# Swapping side chains in a minibinder against NucS

The target is the endonuclease NucS N-terminal PH-like domain-containing protein from Actinomycetes.

Target sequence: MRLVIAQCTVDYVGRLTAHLPSARRLLLFKADGSVSVHADDRAYKPLNWMSPPCWLTEESGPQSPVWVVTNKSGEQLRITVEEIEHDSSHELGVDPDW

Starting minibinder: PSDEELDRAIERILDEMGIEVKNPGYKRFFLEIVRLMMRLVKSGLLGKSAFMWLMQELFGLSPKKAEELYYRGMDAYDELEAQ

Structure prediction before any mutation:
């Protein structure tokens, strides 16, 4: 699991296109390939445009790296990362029992 | 406050809330995430709504339990800072 708090823009490209302007956002990347993107750090409801499983790749942008989340359908969620304020990875280990 | 102080405070809060984590590896993961989230909230990088969402999404806490953990955690953090 990877948890990121970053100043970023978000562009969705798939069944339609959508753009979220620059804001501080919470990004959650889970081991099962699910991805959650929040409108900002105060929003409870995540943006769920992408059907899992998803995978993350990085591209170079003109001024900032672009994190590209792609699913099996070829839809893309493009996150232009302007500033990372927190980025940590956490593992549950091998025991799935809670 | 130190990581150890926060972890002990979180363990006390879980006990008072009746939340038992039997698996030691999962308990360590839970404490790590809650400690991190408490620090992020206190630094202004994380809000209450995002804290509660993470507790529900990652650990399956009810909204009521997530909110209780948030407030008890913030109170404990403030007490430790005042020492």
């Amino acid at each position: 699991m990877r948890l990121v708090i970053a100043q970023c823009t978000v562009d969705y490209v798939g069944r339609l296109t959508a753009h979220l302007p620059s804001a501080r956002r919470l990004l959650l990347f889970k081991a099962d390939g699910s991805v959650s993107v929040h409108a900002d750090d105060r929003a409870y409801k995540p943006l769920n445009w992408m059907s899992p499983p998803c995978w993350l790749t990085e591209e170079s942008g003109p001024q900032s790296p672009v994190w590209v989340v792609t699913n099996k359908s070829g839809e893309q969620l493009r996150i232009t990362v302007e500033e990372i304020e927190h980025d940590s990875s956490h593992e549950l280990g091998v025991d799935p029992d809670w | 406050p130190s990581d150890e102080e926060l972890d002990r405070a979180i363990e006390r809060i879980l006990d008072e809330m009746g939340i038992e984590v039997k698996n030691p590896g999962y308990k360590r993961f839970f404490l790590e995430i809650v400690r991190l989230m408490m620090r992020l909230v206190k630094s202004g990088l994380l809000g209450k709504s995002a804290f509660m969402w993470l507790m529900q999404e990652l650990f399956g806490l009810s909204p009521k339990k997530a909110e209780e953990l948030y407030y008890r955690g913030m109170d404990a953090y403030d007490e430790l800072e005042a020492q």

All structures and binding changes here are computer predictions, not laboratory measurements.

## Candidate 1

Problem: The binder's Leu36, in helix 2, rests against target His86. How does Leu36Ala compare with the starting design?

Solution: It is predicted to weaken binding and is dropped. The calculation cannot place this binder reliably. Alanine is probably too short to reach the target's histidine-bearing strand.

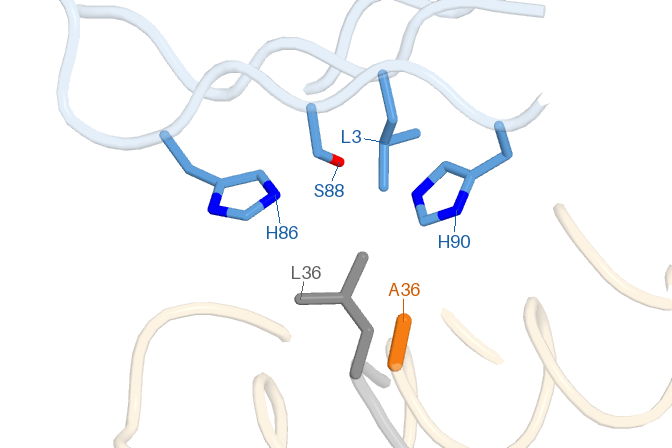
Leu36Ala beside target His86, Ser88 and His90, with the old side chain gray, the new one orange and target residues blue. Throughout, dashed lines are the polar contacts of just the one model drawn; a bond that most other predictions lack is treated as absent in the text.

## Candidate 2

Problem: In binder helix 2, Phe29 touches target Met1, His90, Glu91 and Leu92, Ile33 touches His90, and Phe30 has no lasting contact. What does Phe29Ile + Phe30Met + Ile33Ala do?

Solution: Predicted affinity falls, so the starting design stays. The binding position becomes uncertain. Reduced nonpolar bulk may be responsible, but no swap can be singled out.

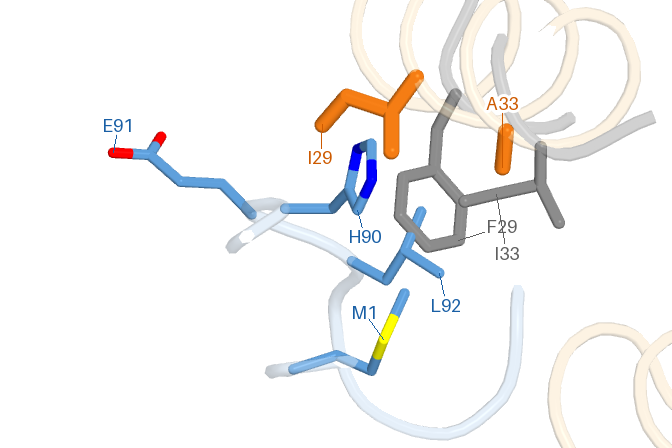
Phe29Ile and Ile33Ala near target Met1, His90 and Leu92.

## Candidate 3

Problem: Binder Phe29 covers the target's Met1 and His90 to Leu92, Glu32 hydrogen-bonds to target His90, and Ser49 in helix 3 touches target Tyr44. How does Phe29Tyr + Glu32Leu + Ser49Thr fare?

Solution: The calculation disfavors it, and it is discarded. No dependable complex emerges. Leucine cannot make glutamate's hydrogen bond, though the other swaps may matter as much.

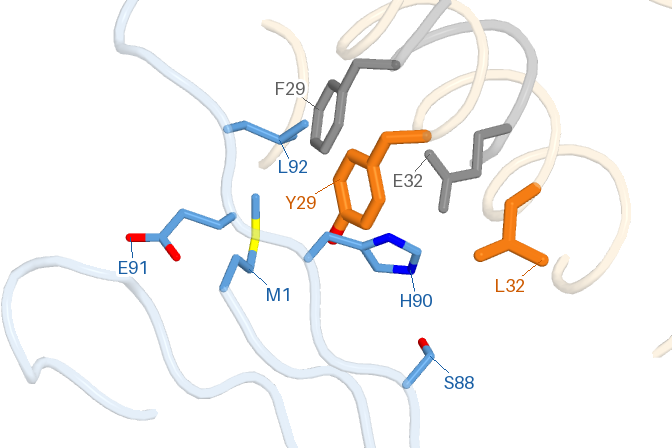
Phe29Tyr and Glu32Leu near target His90, Glu91 and Leu92.

## Candidate 4

Problem: Binder Ser49 lies against target Tyr44. What follows from Ser49Asn?

Solution: The swap is predicted to be harmless but brings no gain, so serine stays. Asparagine still touches Tyr44, suggesting room for either small polar residue. Elsewhere, binder Asn23 loses its hydrogen bond and contact with target Asp95, at no apparent net cost.

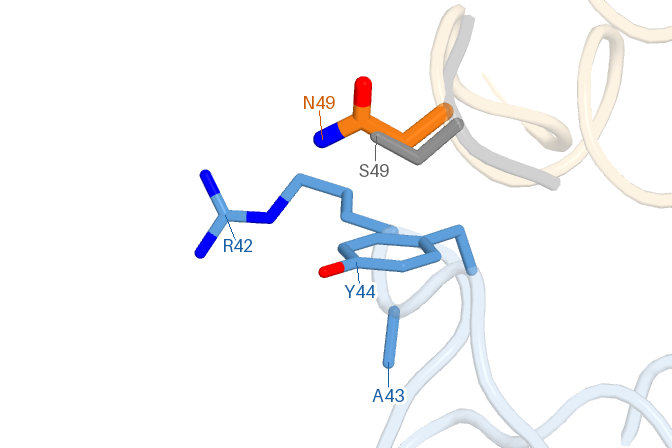
Ser49Asn beside target Arg42, Ala43 and Tyr44.

## Candidate 5

Problem: The ring of binder Phe29 meets target Met1, His90, Glu91 and Leu92. What is the effect of Phe29Asn?

Solution: It is predicted to strengthen binding and becomes the best design so far. Asn29 hydrogen-bonds to the backbone of target Glu91. Binder Ile33 and Leu58 now reach target Leu92, and Leu54 reaches Leu28, although Glu32 loses its hold on His90. A polar group probably suits this exposed backbone, and removing the ring may let neighboring side chains settle closer.

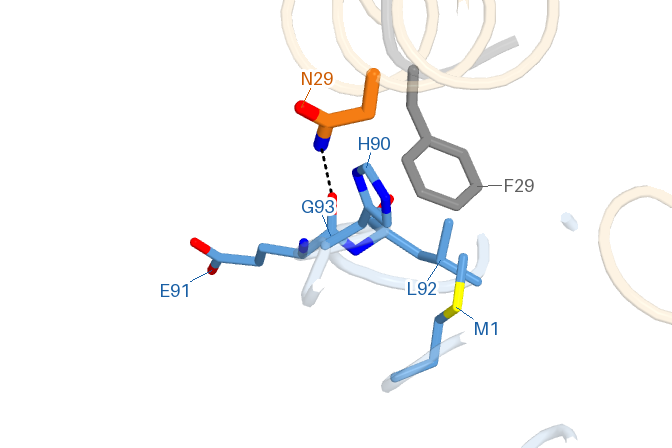
Phe29Asn beside target His90, Glu91 and Leu92.

## Candidate 6

Problem: In the binder's loops, Val21 touches target Trp98 and Leu61 grazes it, while Glu32 now only brushes target His90. How does Val21Ile + Glu32Asp + Leu61Phe compare with the best design so far?

Solution: Predicted affinity is about level, and the swaps are not kept. Ile21 and Phe61 both contact Trp98, Asp32 has no lasting partner, and binder Leu54 loses target Leu28. Small gains and losses may cancel.

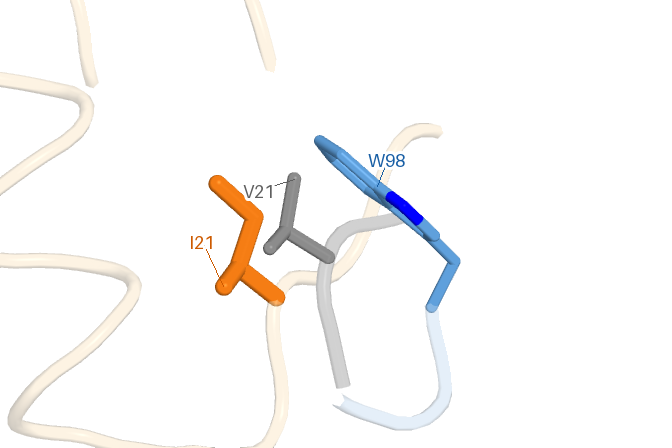
Val21Ile beside target Trp98.

## Candidate 7

Problem: Binder Ile33 sits among target Met1, His90 and Leu92. What does Ile33Glu do?

Solution: Predicted affinity falls sharply, leaving no trustworthy placement, and isoleucine stays. Burying a carboxylate against methionine and leucine likely costs it the surrounding water with little in return.

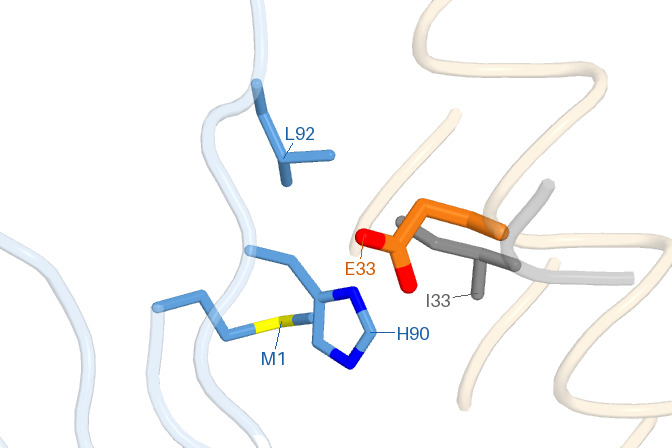
Ile33Glu among target Met1, His90 and Leu92.

## Candidate 8

Problem: Binder Leu36 contacts target His86 and His90, the loop residue Leu46 contacts Leu26, and Ala50 in helix 3 skims Leu26, His38 and Asp40. How does Leu36Phe + Leu46Arg + Ala50Lys fare?

Solution: It comes out far behind in the prediction and is dropped. Its position on the target is unresolved. Larger side chains could crowd the interface, and two bring charge near target Leu26, but their effects cannot be separated.

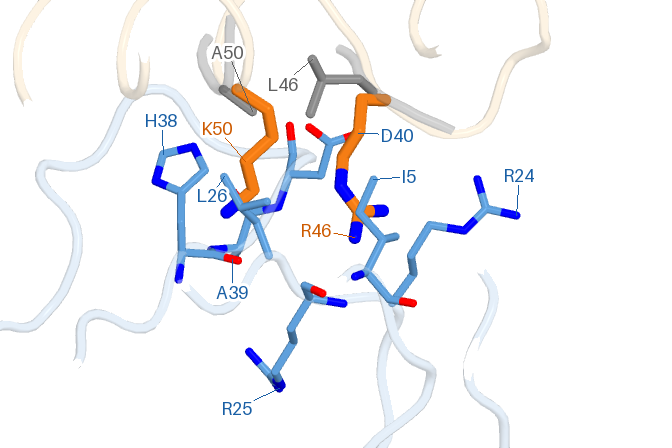
Leu46Arg and Ala50Lys, overlaid on the earlier design's pose, near target Arg24, Leu26 and Asp40.

## Candidate 9

Problem: Binder Leu54, in helix 3, nestles against the target's strand residues Leu3, Leu26 and Leu28. What happens with Leu54Met?

Solution: The swap is predicted to be harmful, so leucine stays. Methionine keeps Leu3 and Leu26 but loses Leu28. Candidate 6 lost that contact without a net penalty, so the explanation may lie more in methionine's flexible, unbranched shape.

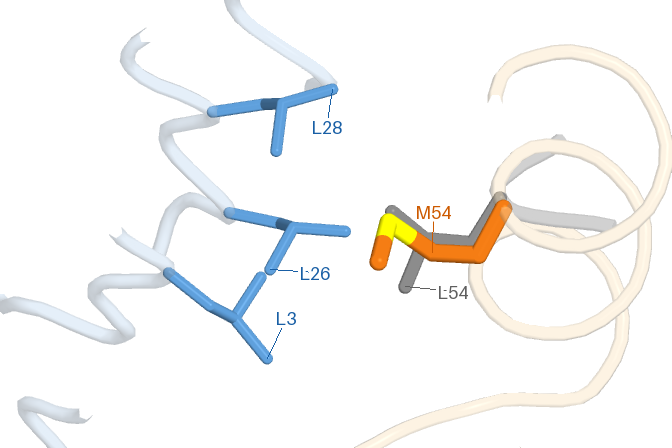
Leu54Met against target Leu3, Leu26 and Leu28.

## Candidate 10

Problem: In the binder's loops, Leu45 touches target Glu85, Leu46 touches Leu26, and Leu61 grazes Trp98. What does Leu45Phe + Leu46Tyr + Leu61Tyr do?

Solution: It is strongly disfavored by the calculation and discarded. No reliable complex forms. Adjacent rings may be too bulky for the loop at 45 and 46, though no swap is tested alone.

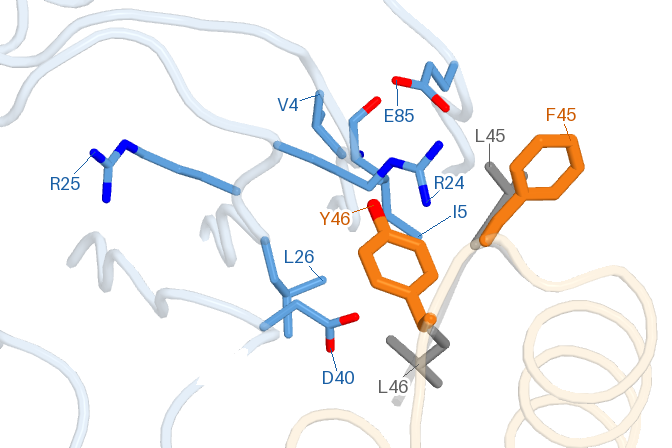
Leu45Phe and Leu46Tyr, overlaid on the earlier design's pose, near target Ile5, Leu26 and Glu85.

## Candidate 11

Problem: Binder Leu46 leans on target Leu26. How does Leu46Gln fare?

Solution: It is predicted to weaken binding greatly, and leucine stays. The binder has no clear placement. Glutamine is similar in size but polar, so this site probably needs a hydrophobic side chain. Losing Leu46 may also have contributed in candidates 8 and 10.

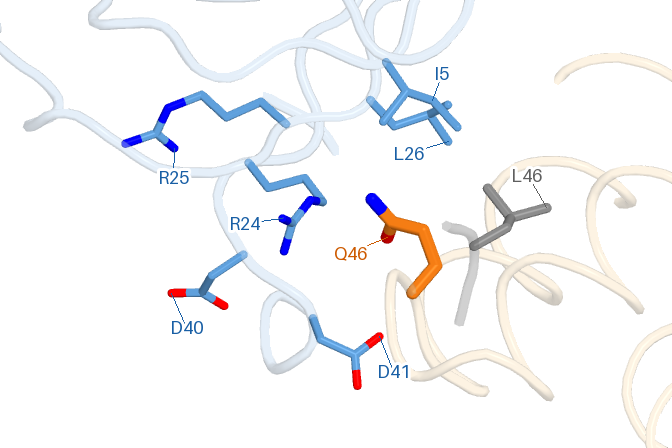
Leu46Gln near target Ile5, Arg24 and Leu26.

## Candidate 12

Problem: Binder Asn29 hydrogen-bonds to the backbone of target Glu91. What does Asn29Lys change?

Solution: The prediction is essentially a tie, and asparagine stays. Lysine keeps the bond and lies along target Glu91 and Leu92, while binder Leu36 loses target His90. Donating a hydrogen bond seems to matter more here than length or charge.

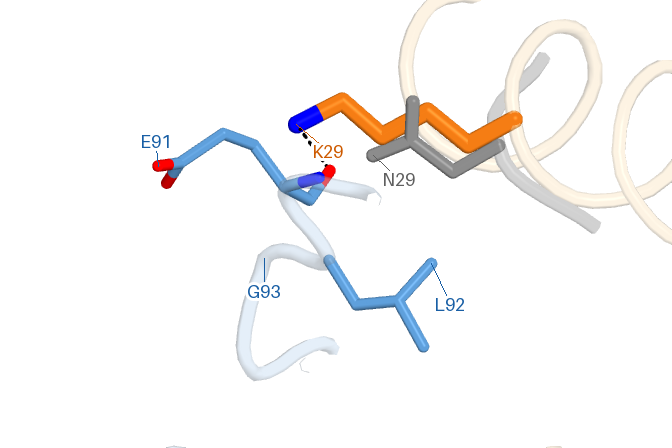
Asn29Lys beside target Glu91, Leu92 and Gly93.

## Candidate 13

Problem: Binder Tyr26, in helix 2, touches target Leu92, Pro96 and Trp98. Binder Leu36 touches His86 and His90, and Leu45 touches Glu85. How does Tyr26Phe + Leu36Thr + Leu45Arg fare?

Solution: Predicted affinity rises, making this the best design so far. Phe26 meets target Leu92, Asp95 and Trp98, and Thr36 keeps His90. Arg45 hydrogen-bonds to the Glu85 backbone but lies against the like-charged target Arg24.

Binder Glu32, Ala50 and Trp53 gain contacts with target His90, Arg42 and Tyr44 respectively, while Ile33 loses Leu92 and Leu54 loses Leu28. This result alone cannot divide the credit among the swaps.

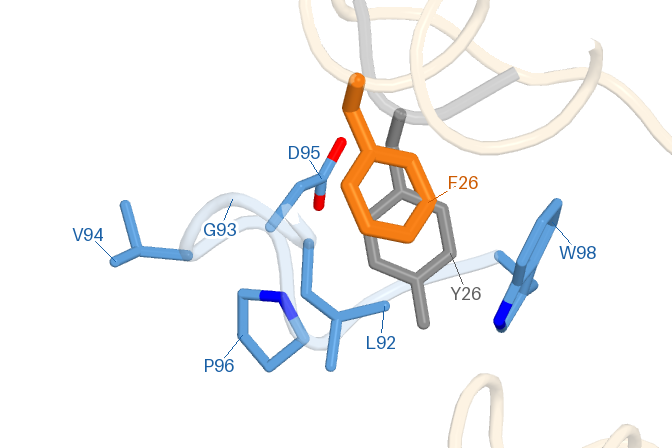
Tyr26Phe beside target Leu92, Asp95, Pro96 and Trp98.

## Candidate 14

Problem: Binder Phe26 now rests against target Leu92, Asp95 and Trp98. What does Phe26Tyr do with Thr36 and Arg45 in place?

Solution: It comes out behind in the prediction, so phenylalanine stays. Tyrosine keeps those contacts and adds target Gly93, while binder Ala50 loses target Arg42. The contacts do not clearly explain the drop, though the hydroxyl may lack a good partner. This reversal suggests that Tyr26Phe contributed to the gain in candidate 13.

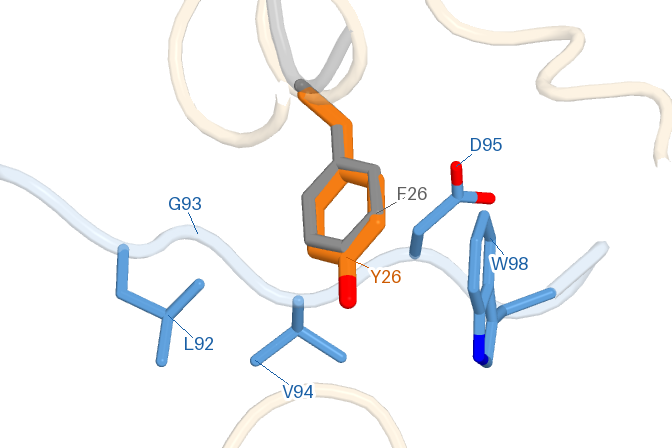
Phe26Tyr beside target Leu92, Gly93, Asp95 and Trp98.

## Candidate 15

Problem: Binder Ala50, in helix 3, touches target Arg42. What is the effect of Ala50Asn?

Solution: The swap is predicted to be helpful and gives a new best design so far. Asn50 contacts target Leu26 and Asp41 and hydrogen-bonds to the Asp41 backbone. Binder Ser49 gains a bond to the target's Arg42 backbone, Trp53 gains Leu26, and Leu46 shifts from Leu26 to Ile5. A compact amide appears to secure this target loop in a way alanine cannot.

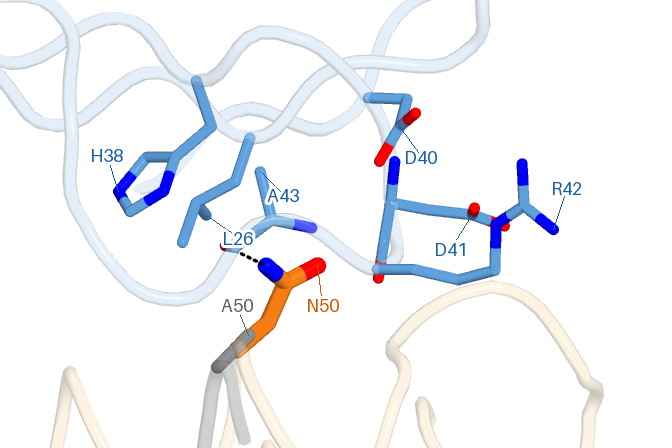
Ala50Asn near target Leu26, Asp41 and Arg42.

## Candidate 16

Problem: Binder Arg45 touches target Glu85. In helix 3, Leu58 contacts target Met1, Leu28 and Leu92, while Phe59 contacts Leu92 and Trp98 and bonds to Trp98 through its backbone. How does Arg45Lys + Leu58Gly + Phe59Tyr fare?

Solution: Predicted affinity drops steeply, and the swaps are dropped. Lys45 makes only glancing contacts and Gly58 no lasting ones, whereas Tyr59 keeps the old interactions and adds Met1. Binder Asn29 and Glu32 lose hydrogen bonds to target Leu92 and His90, although Lys22 gains a salt bridge to Asp97. Glycine is a plausible but unproven cause, since it empties a hydrophobic site and tends to loosen helices.

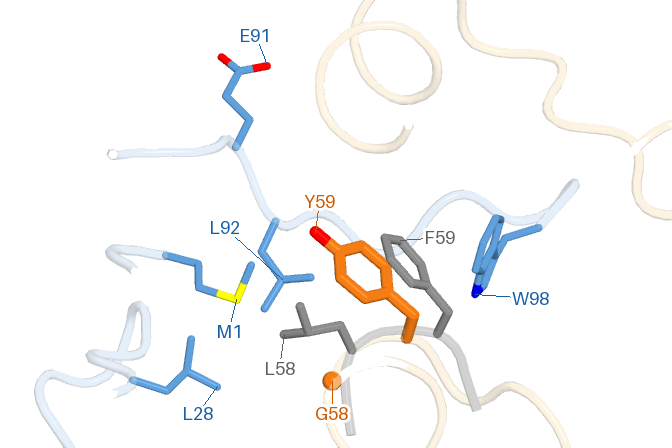
Leu58Gly and Phe59Tyr near target Met1, Leu28, Leu92 and Trp98.

## Candidate 17

Problem: Binder Leu46 touches target Ile5, Asn50 touches Leu26 and bonds to Asp41, and Leu54 meets Leu3, Leu26 and Leu28. What does Leu46Val + Asn50Tyr + Leu54Met do?

Solution: The calculation strongly disfavors it, and it is discarded. The complex is too uncertain to read. Leu54Met was already predicted to be harmful in an earlier design, and shortening residue 46 and replacing the amide at 50 may add to the loss.

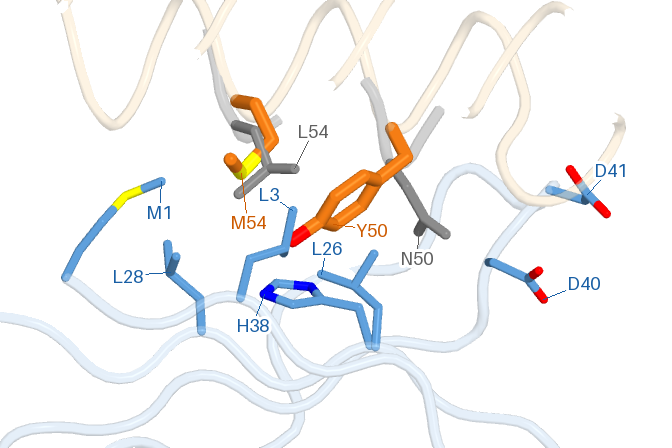
Asn50Tyr and Leu54Met near target Leu3, Leu26, Leu28 and Asp41.

## Candidate 18

Problem: The binder's loop residue Lys22 touches target Asp97, Leu58 meets Met1, Leu28 and Leu92, and Phe59 meets Leu92 and Trp98. How does Lys22His + Leu58Phe + Phe59Asn fare?

Solution: It finishes far behind in the prediction and is not kept. His22 only grazes target Asp95, Phe58 trades Leu28 for His90, and Asn59 retains just the backbone bond to Trp98. Binder Glu32 loses its bond to target His90, and Ile33 loses Met1. Disturbed hydrophobic contacts are a likely reason, with each swap's share unknown.

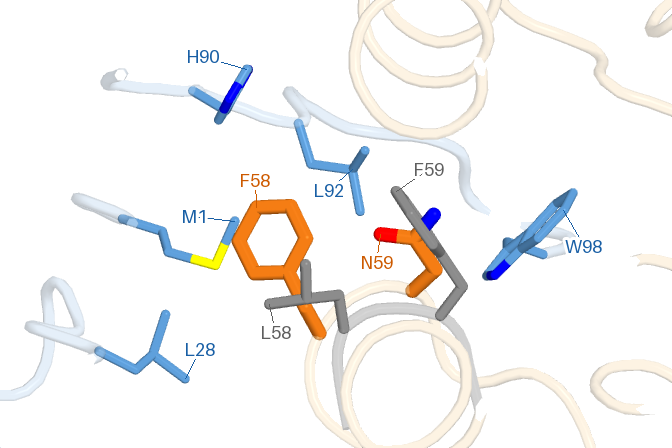
Leu58Phe and Phe59Asn near target Met1, His90, Leu92 and Trp98.

## The resulting design

Candidate 15 is the best overall, carrying Tyr26Phe + Phe29Asn + Leu36Thr + Leu45Arg + Ala50Asn. It comes out far ahead of the start in the prediction, with a confidently modelled interface.

Final sequence: PSDEELDRAIERILDEMGIEVKNPGFKRNFLEIVRTMMRLVKSGRLGKSNFMWLMQELFGLSPKKAEELYYRGMDAYDELEAQ

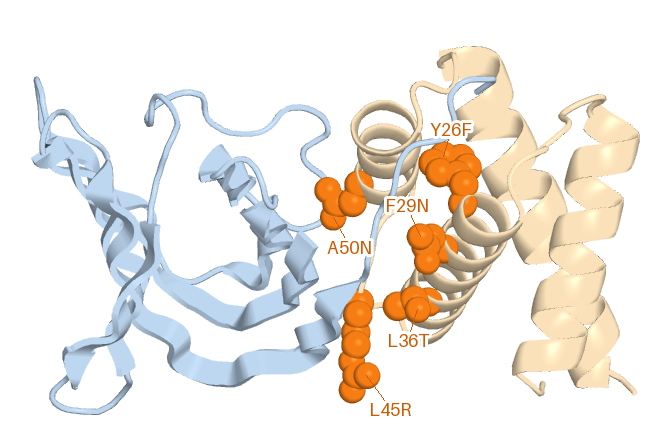
The final complex, with the target pale blue, the binder pale orange and side chains that differ from the start as orange spheres.

## What this target wants

The predictions favor hydrophobic side chains over the target's strands: binder Ile33 at target Met1 and His90, Leu46 at Ile5, and Leu54 at Leu3, Leu26 and Leu28. Binder Leu40, Trp53 and Leu58 extend this surface, and Glu57 forms a salt bridge with target Lys30, though none is tested alone. Binder Phe26 and Phe59 lie against target Trp98, with phenylalanine favored over tyrosine at 26.

At the target's loops, the predictions favor hydrogen-bond donors: asparagine or lysine at binder position 29 for the Glu91 backbone, and asparagine at 50 for the Asp41 backbone. Thr36 and Arg45 are accommodated, but their individual value is unknown.

The calculations argue against glutamate at binder position 33, glutamine at 46, alanine at 36 and methionine at 54. Bulky residues at 46 or 50 and replacements at 58 and 59 are also suspect, although that evidence comes only from combined swaps.